Mutating an antibody Fv against the quinol monooxygenase YgiN

The target was the quinol monooxygenase YgiN from Pseudonocardia endophytica.

Target sequence: MVARYRTAPADADDVARLLVDYAPQVRDEPGCVSFVAARSPDDPASFVLLEHYRDQSAFDQHVNSEHYAAVARDKIRPLLTERAVEFYDTVE

Starting Fv: VH: QVQLQESGPGLVKPSQTLSLTCTVSAYSITGGGTWNWIRQHPGKGLEWIGYILSSGRIIYNPSLKSRVTISRDTSKNQFSLKLSSVTAADTAVYYCARMGKKGSDSSWGQGTTLTVSS VL: DIQMTQSPSSLSASVGDRVTITCRASQNILNDLAWYQQKPGKVPKPLIYSASNLQSGVPSRFSGSGSGTDFTLTISSLQPEDVATYFCHQEGSQNWTFGAGTKLELK

In silico complex, binder last:
């Protein structure tokens, strides 16, 4: 999954800090293969998340996790002016 | 279970400022979730006005932002709406609501009817 | 902005019927969708949060399913007290939007 975030300029640093806190919790999920959150150097209010889960069941567990609700939903999402997600199958 | 109750005037004249207060009981407004103002025009659907995070960060509907002020008083466990320069188009039922904690339920107040009459 | 297309706009069914109402989002919102019931002259009542989780006190005949862009509210066996307008609500970003509603009536 690829997620693209945009924030108001004033909220960008808060979202970056929240992603630093959030990323290790996602990586600890048994079904998470990888999770990378990156911030655009040219547009500090723009972020991309590269997320890889083993299968659909692993992704369903991710969105139903406590850390998803406590951090991604309750703290990060209210600061996002734009949020887009796209799904891909790995070519391998 | 959290309980919410709207209070304010039922009738406001055009160009005046509407002021509504939501009193919250059985839960602290700093305890999590979002604290919302939502309205429903006669015979129409719901329109989101804005919300406060438990942190105090306030997010407004862009279409209303120039006329809306939302605030809270944590000591009274209350949050408030001010809508300036009202017109007949602002006639609606106004609700306060708590939404979105740990994927948990939402709670709505009873609603209060505002009529803007010339 | 995320557009919510709710269908049907109205529907008549008999007691005991299985009722299905759908919402479609203009972009992927994962499971960030809620369902509400509003009876005439009453406040909206929450039914479902996060696409599929029943609110406390909601009868088990109600269920929600779907993720991404396509979402469904199902009433497994319609009861007379289920006559209402049903709305979906997306929470995918700051700019929350509601579906236009589905008015459910008895035949």
């Amino acid at each position: 999954m690829v997620a693209r975030y945009r924030t108001a300029p004033a909220d960008a640093d808060d979202v970056a800090r929240l992603l630093v806190d959030y990323a290790p919790q996602v990586r600890d999920e048994p079904g998470c293969v990888s999770f990378v959150a990156a911030r655009s150097p040219d547009d500090p209010a723009s972020f991309v998340l590269l997320e890889h889960y083993r299968d659909q069941s692993a992704f369903d567990q991710h969105v139903n996790s406590e850390h998803y609700a406590a951090v991604a939903r309750d703290k990060i999402r209210p600061l996002l002016t734009e949020r887009a997600v796209e799904f891909y199958d790995t070519v391998e | 279970q959290v309980q919410l109750q709207e209070s304010g005037p039922g009738l406001v004249k055009p160009s005046q400022t509407l002021s509504l207060t939501c009193t919250v009981s059985a839960y602290s407004i700093t305890g999590g979730g979002t604290w919302n103002w939502i309205r429903q025009h006669p015979g129409k659907g719901l329109e989101w006005i804005g919300y406060i995070l438990s942190s105090g960060r306030i997010i407004y509907n862009p279409s209303l932002k120039s006329r809306v002020t939302i605030s809270r008083d944590t000591s009274k466990n209350q949050f408030s709406l001010k809508l300036s320069s009202v017109t007949a188009a602002d006639t609606a039922v106004y609700y306060c609501a708590r939404m979105g904690k740990k994927g948990s339920d939402s709670s709505w107040g009873q609603g209060t009817t505002l009529t803007v009459s010339s | 902005d995320i557009q919510m297309t709710q269908s049907p706009s109205s529907l008549s069914a008999s007691v005991g019927d299985r009722v299905t109402i759908t919402c479609r989002a203009s972009q992927n919102i994962l499971n960030d969708l809620a369902w509400y019931q509003q009876k005439p002259g009453k406040v909206p009542k929450p039914l479902i949060y996060s696409a599929s989780n029943l609110q406390s006190g909601v009868p088990s005949r109600f269920s929600g399913s779907g993720s991404g862009t396509d979402f469904t509210l199902t009433i497994s066996s319609l009861q007379p007290e289920d006559v209402a307008t049903y709305f979906c609500h997306q929470e995918g970003s700051q700019n929350w939007t509601f579906g236009a509603g589905t008015k459910l009536e008895l035949k």

All structures and binding effects described here were predicted by computer, and none was measured at the bench.

Round 1 tried L:E91->L in CDR-L3 (H: and L: mark the Fv's heavy and light chains, unprefixed residues are the target's, and each chain is numbered sequentially). The starting design, which served as the reference, had no reliable position on YgiN, so the glutamate had no known partner. Predicted binding was weaker. Trading the acid for a hydrophobic side chain left the docking just as uncertain, with no contacts to explain the loss.

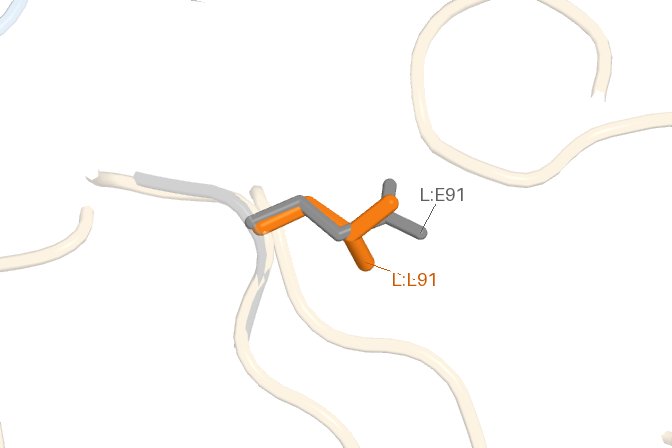
L:E91->L is shown with the old binder laid onto the new pose, the old side chain gray and the new one orange; target residues, blue in other close-ups, are too distant to draw. The close-ups each come from a single predicted structure, whose polar contacts are dashed; some don't hold up in repeat predictions, and the text doesn't count them.

Round 2 combined H:I59->L in CDR-H2, H:S104->T in CDR-H3 and L:N31->S in CDR-L1, none of which had an assignable contact. The result was a poorer predicted binder. These conservative swaps did not settle the Fv on a site, and their effects could not be separated.

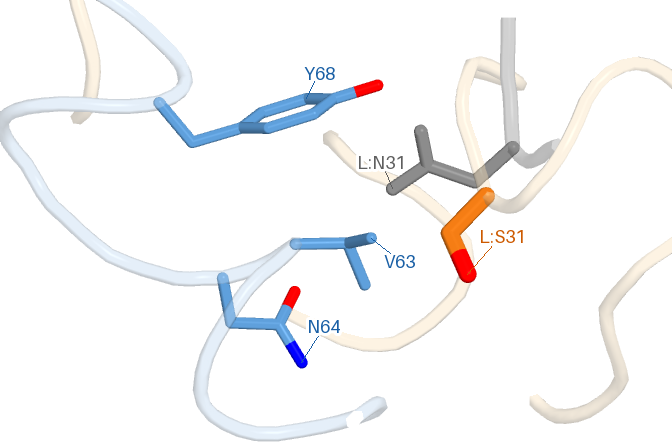
L:N31->S is shown with target residues V63, N64 and Y68.

Round 3 made H:K101->R in CDR-H3, where the lysine's partners were likewise unknown. The mutation was predicted to diminish binding. Arginine kept the positive charge and offered more hydrogen bond donors, but no dependable interface emerged to show why it fared worse.

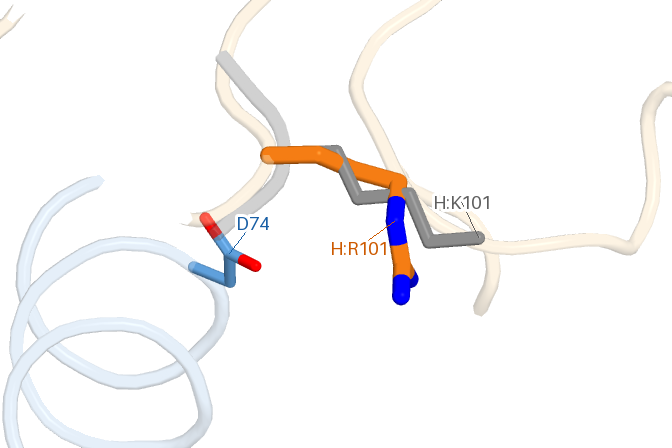
H:K101->R is shown with target residue D74.

Round 4 trimmed a CDR-L1 glutamine with no established contact, through L:Q27->A. This was computed to be unfavorable. The placement stayed unresolved, so the role of the lost amide was unclear.

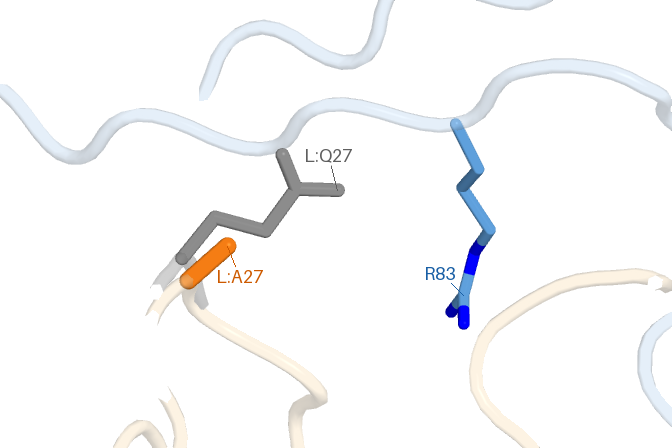
L:Q27->A is shown with target residue R83.

Round 5 brought together H:L53->I in CDR-H2, L:D32->Y in CDR-L1 and L:G92->S in CDR-L3, again without earlier contacts to go on. The variant was predicted to bind worse. It had exchanged an acid for an aromatic ring and given up a flexible glycine, but its position was too doubtful to blame any one change.

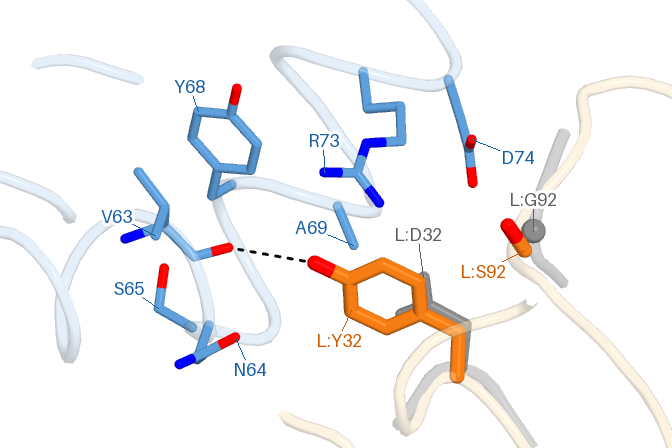
L:D32->Y and L:G92->S are shown with target residues including V63, Y68 and R73, with the old binder laid onto the new pose.

Round 6 tested H:L53->K, L:D32->E and the CDR-L3 mutation L:Q94->V on the same unplaced reference. Predicted binding weakened. The added positive charge, longer acid and branched hydrophobe yielded no trustworthy contacts to interpret.

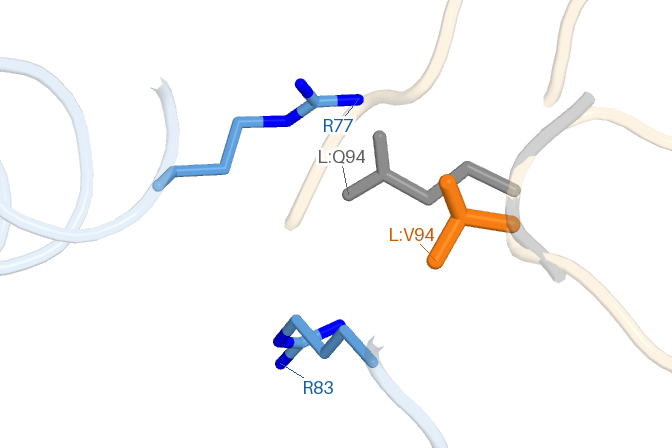
L:Q94->V is shown with target residues R77 and R83, with the old binder laid onto the new pose.

Round 7 introduced H:L53->F, H:G103->E in CDR-H3 and the charge reversal L:E91->K, all at positions without known partners. Together they were computed to be unfavorable. No clear binding mode appeared, and the starting design remained the reference.

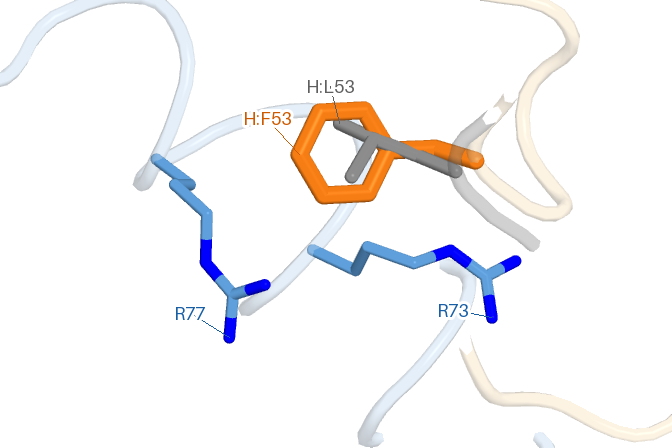
H:L53->F is shown with target residues R73 and R77, with the old binder laid onto the new pose.

Round 8 made H:M99->N near the base of CDR-H3, where the methionine had no assignable contact. This was predicted to boost binding, and the variant became the reference. The Fv now took up a defined position, although H:N99 itself only grazed R73. So little contact hardly explained the gain. Perhaps the smaller, polar side chain let the loop adopt a shape that allowed the other CDRs to settle on the target.

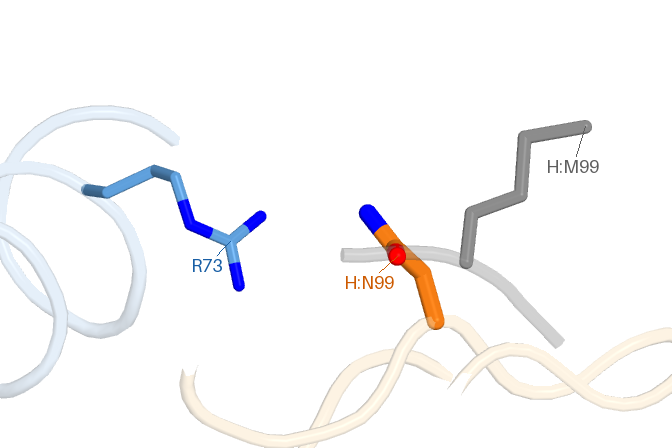
H:M99->N is shown with target residue R73.

Round 9 combined L:L30->Y in CDR-L1 with L:S93->W and L:Q94->I in CDR-L3. L:L30 had nestled against M1, F59, V85 and F87, while L:S93 had brushed R77. L:Q94 had hydrogen bonded to the P78 backbone and rested against P78 and L80. Predicted binding was far weaker, and the Fv could no longer be placed reliably. Tyrosine may have been too bulky for the hydrophobic patch, and isoleucine has no side-chain hydrogen bond donor, but the large tryptophan could also have been responsible.

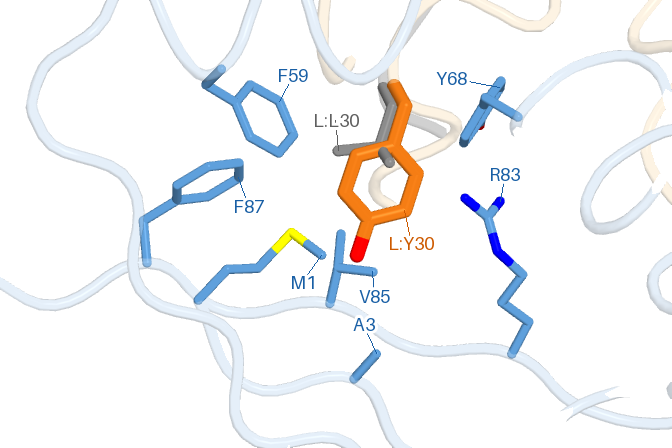
L:L30->Y is shown with target residues including M1, F59, V85 and F87, with the variant laid onto the earlier design's pose.

Round 10 tried L:Q94->R alone, replacing the glutamine that lay against P78 and L80. This gave a better predicted binder, which became the reference with H:N99 and L:R94 both carried forward. The arginine kept the hydrogen bond to the P78 backbone and still leaned on that proline, though no longer on L80. No added contact accounted for the improvement. One possibility is that a positive side chain suited the exposed carbonyls at the end of this target helix.

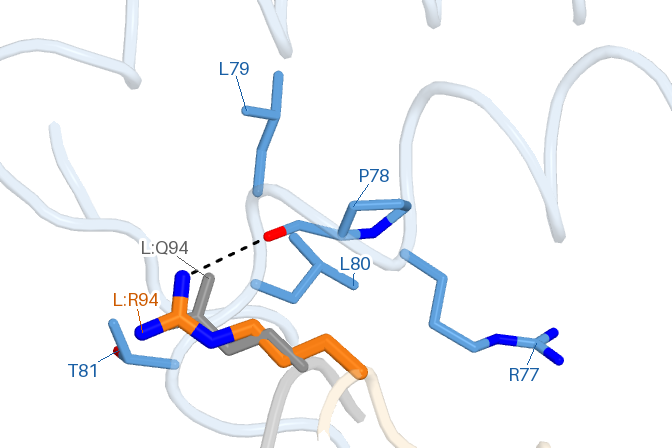
L:Q94->R is shown with target residues R77, P78, L79, L80 and T81.

Round 11 made H:Y51->M and H:L53->F in CDR-H2, along with H:G103->Q. H:L53 had sat against P78, H:Y51 had only skimmed it, and H:G103 had made marginal contact with R73. The variant was predicted to bind much worse and lost its defined placement. Reshaping the surface that met P78 may have spoiled the fit, or glutamine may have crowded CDR-H3; the round could not distinguish these.

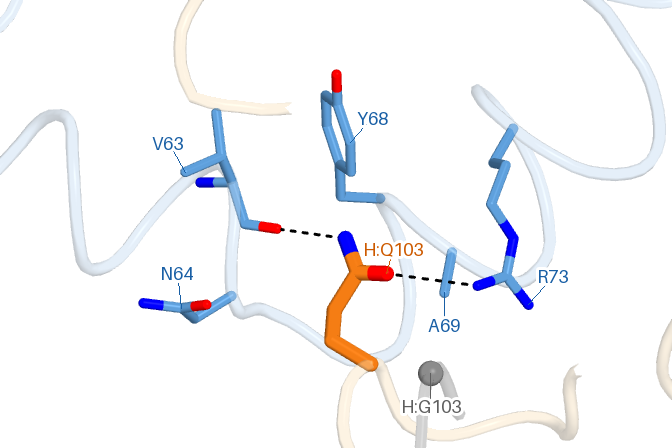
H:G103->Q is shown with target residues V63, N64, Y68, A69 and R73.

Round 12 combined H:G100->T in CDR-H3, L:N28->G in CDR-L1 and L:S93->T. The backbone of H:G100 had hydrogen bonded to R73, L:N28 had lain against V85, and L:S93 had just reached R77. The set was computed to be strongly unfavorable. Neither H:T100 nor L:G28 held a consistent contact, L:T93 still only brushed R77, and new packing of H:K101 against A69 did not compensate. A branched threonine plausibly disturbed a backbone shape that glycine allowed, while L:G28 had no side chain to offer V85, though neither mutation was tested alone.

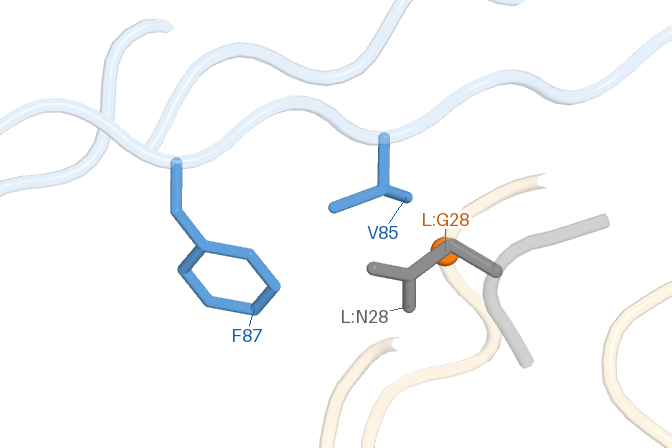
L:N28->G is shown with target residues V85 and F87.

Round 13 made L:N31->L, replacing an asparagine that had touched V63. Predicted binding was essentially unchanged, so the reference stayed. The leucine spread across F59, D60 and V63, and hydrogen bonds appeared from L:N28 to the V85 backbone and from L:S50 to N64. However, the salt bridge between L:E91 and R73 disappeared. The gains and the loss may have roughly cancelled.

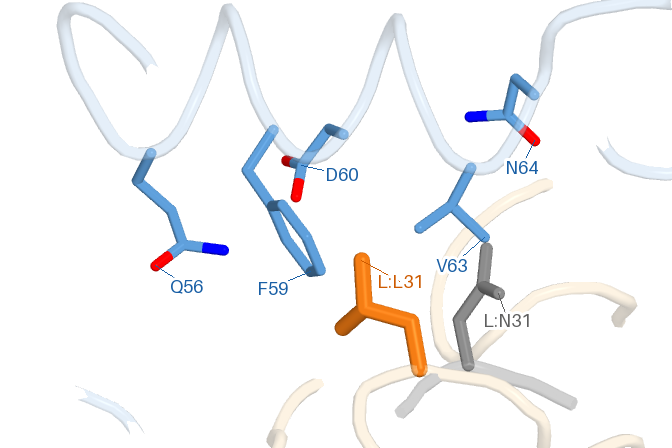
L:N31->L is shown with target residues Q56, F59, D60, V63 and N64.

Round 14 tested L:R94->A, cutting back the arginine that had packed against P78 and bonded to its backbone. This was predicted to diminish binding sharply, and the docking became uncertain. As a single mutation, it was direct evidence that the modelled complex depended on this side chain. A methyl group presumably lacked the reach and hydrogen bonding that glutamine and arginine had both supplied.

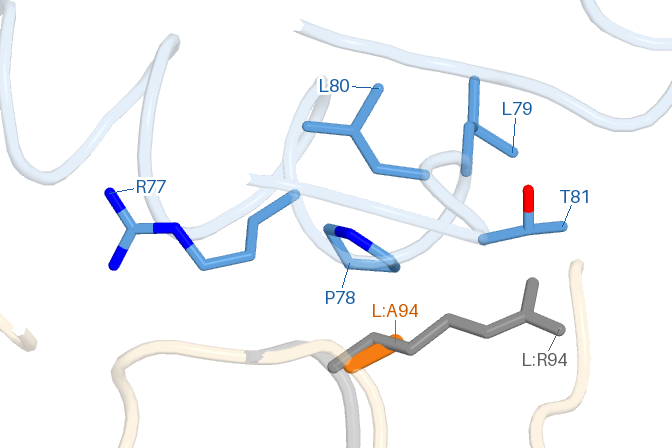
L:R94->A is shown with target residues R77 through T81.

Round 15 brought together H:I59->P, L:L30->Y and the CDR-L2 mutation L:S50->T. H:I59 had rested on P78, L:L30 had occupied the patch of M1, F59, V85 and F87, and L:S50 had lightly touched N64. The result was a far poorer predicted binder with no dependable placement. Proline could have distorted the CDR-H2 strand. L:L30->Y had now featured in two large losses, which made it a suspect, but it had company both times.

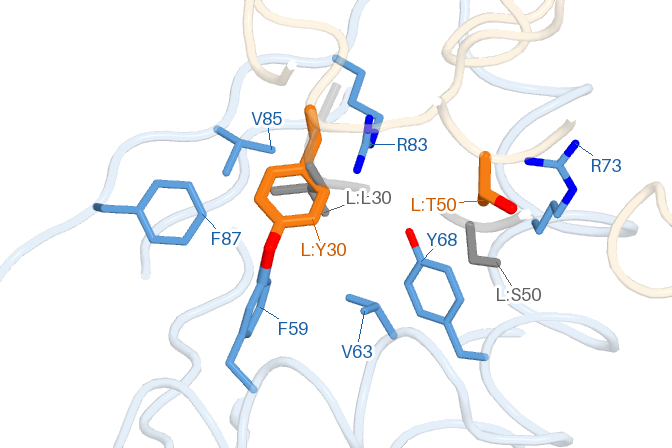
L:L30->Y and L:S50->T are shown with target residues including F59, V63, V85 and F87.

Round 16 combined H:G103->T, L:N31->L and L:E91->L. H:G103 had grazed R73 and L:N31 had touched V63, while L:E91 had formed a salt bridge with R73 and bonded to R77 through its own backbone. Predicted binding was stronger, and the variant became the reference. H:T103 hydrogen bonded to the V63 backbone, L:L31 covered F59, D60 and V63, and L:L91 gave up the salt bridge but kept the backbone bond. The bonds from L:N28 to V85 and from L:S50 to N64 appeared again.

Since L:N31->L alone had already cost the salt bridge, replacing the glutamate may have removed a charge left without a partner. The threonine's new bond could equally have supplied the gain. L:E91->L had been computed to be unfavorable in round 1, but in a design with no settled interface.

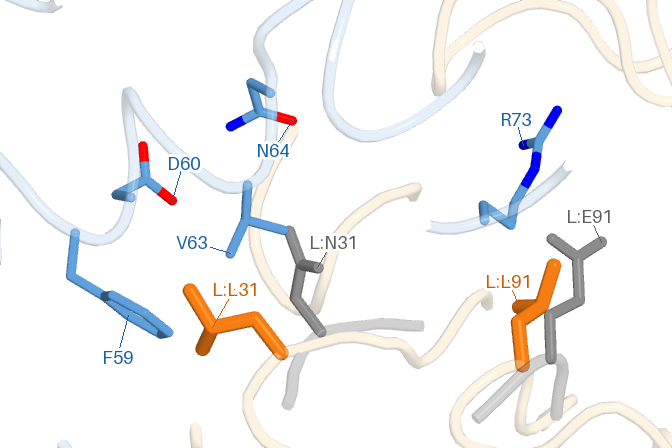
L:N31->L and L:E91->L are shown with target residues F59, D60, V63, N64 and R73.

The round 16 design was the best overall, carrying H:M99->N, H:G103->T, L:N31->L, L:E91->L and L:Q94->R. It was predicted to bind far better than the start, with moderate confidence in its modelled interface.

Final Fv: VH: QVQLQESGPGLVKPSQTLSLTCTVSAYSITGGGTWNWIRQHPGKGLEWIGYILSSGRIIYNPSLKSRVTISRDTSKNQFSLKLSSVTAADTAVYYCARNGKKTSDSSWGQGTTLTVSS VL: DIQMTQSPSSLSASVGDRVTITCRASQNILLDLAWYQQKPGKVPKPLIYSASNLQSGVPSRFSGSGSGTDFTLTISSLQPEDVATYFCHQLGSRNWTFGAGTKLELK

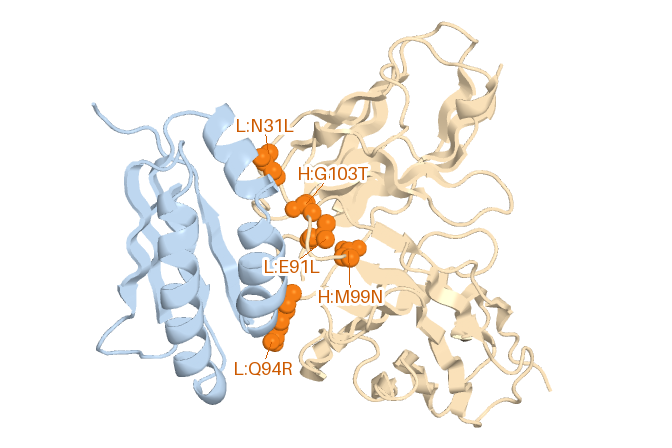
The whole final complex is shown with the target pale blue, the binder pale orange and the side chains that differ from the start as orange spheres.

Taken together, the predictions favored a binder that surrounded P78. H:Y51, H:L53 and H:I59 supplied aromatic and aliphatic packing there, and H:R57 paired with D11 while resting on L79. Light chain position 94 called for a long hydrogen bond donor, and in the final model L:R94 bonded to the backbones of P78 and L80. Leucines at L:L30 and L:L31 covered the hydrophobic surface of M1, F59, V63, V85 and F87, with polar L:N28 bonding to the V85 backbone and L:S50 and L:N53 to N64.

The target's arginines were met by the acidic L:D32, which paired with R77 and R83 and also bonded to Y68, and by the backbones of H:G100, L:L91 and L:G92. In CDR-H3, the predictions preferred the small, polar H:N99 to methionine and accommodated H:T103 beside V63. They argued most clearly against shortening L:R94 to alanine. Less certainly, because these came only in combinations, they disfavored aromatic rings in place of L:L30, L:S93 or H:L53, proline in place of H:I59, a branched residue in place of H:G100, and removal of the L:N28 side chain.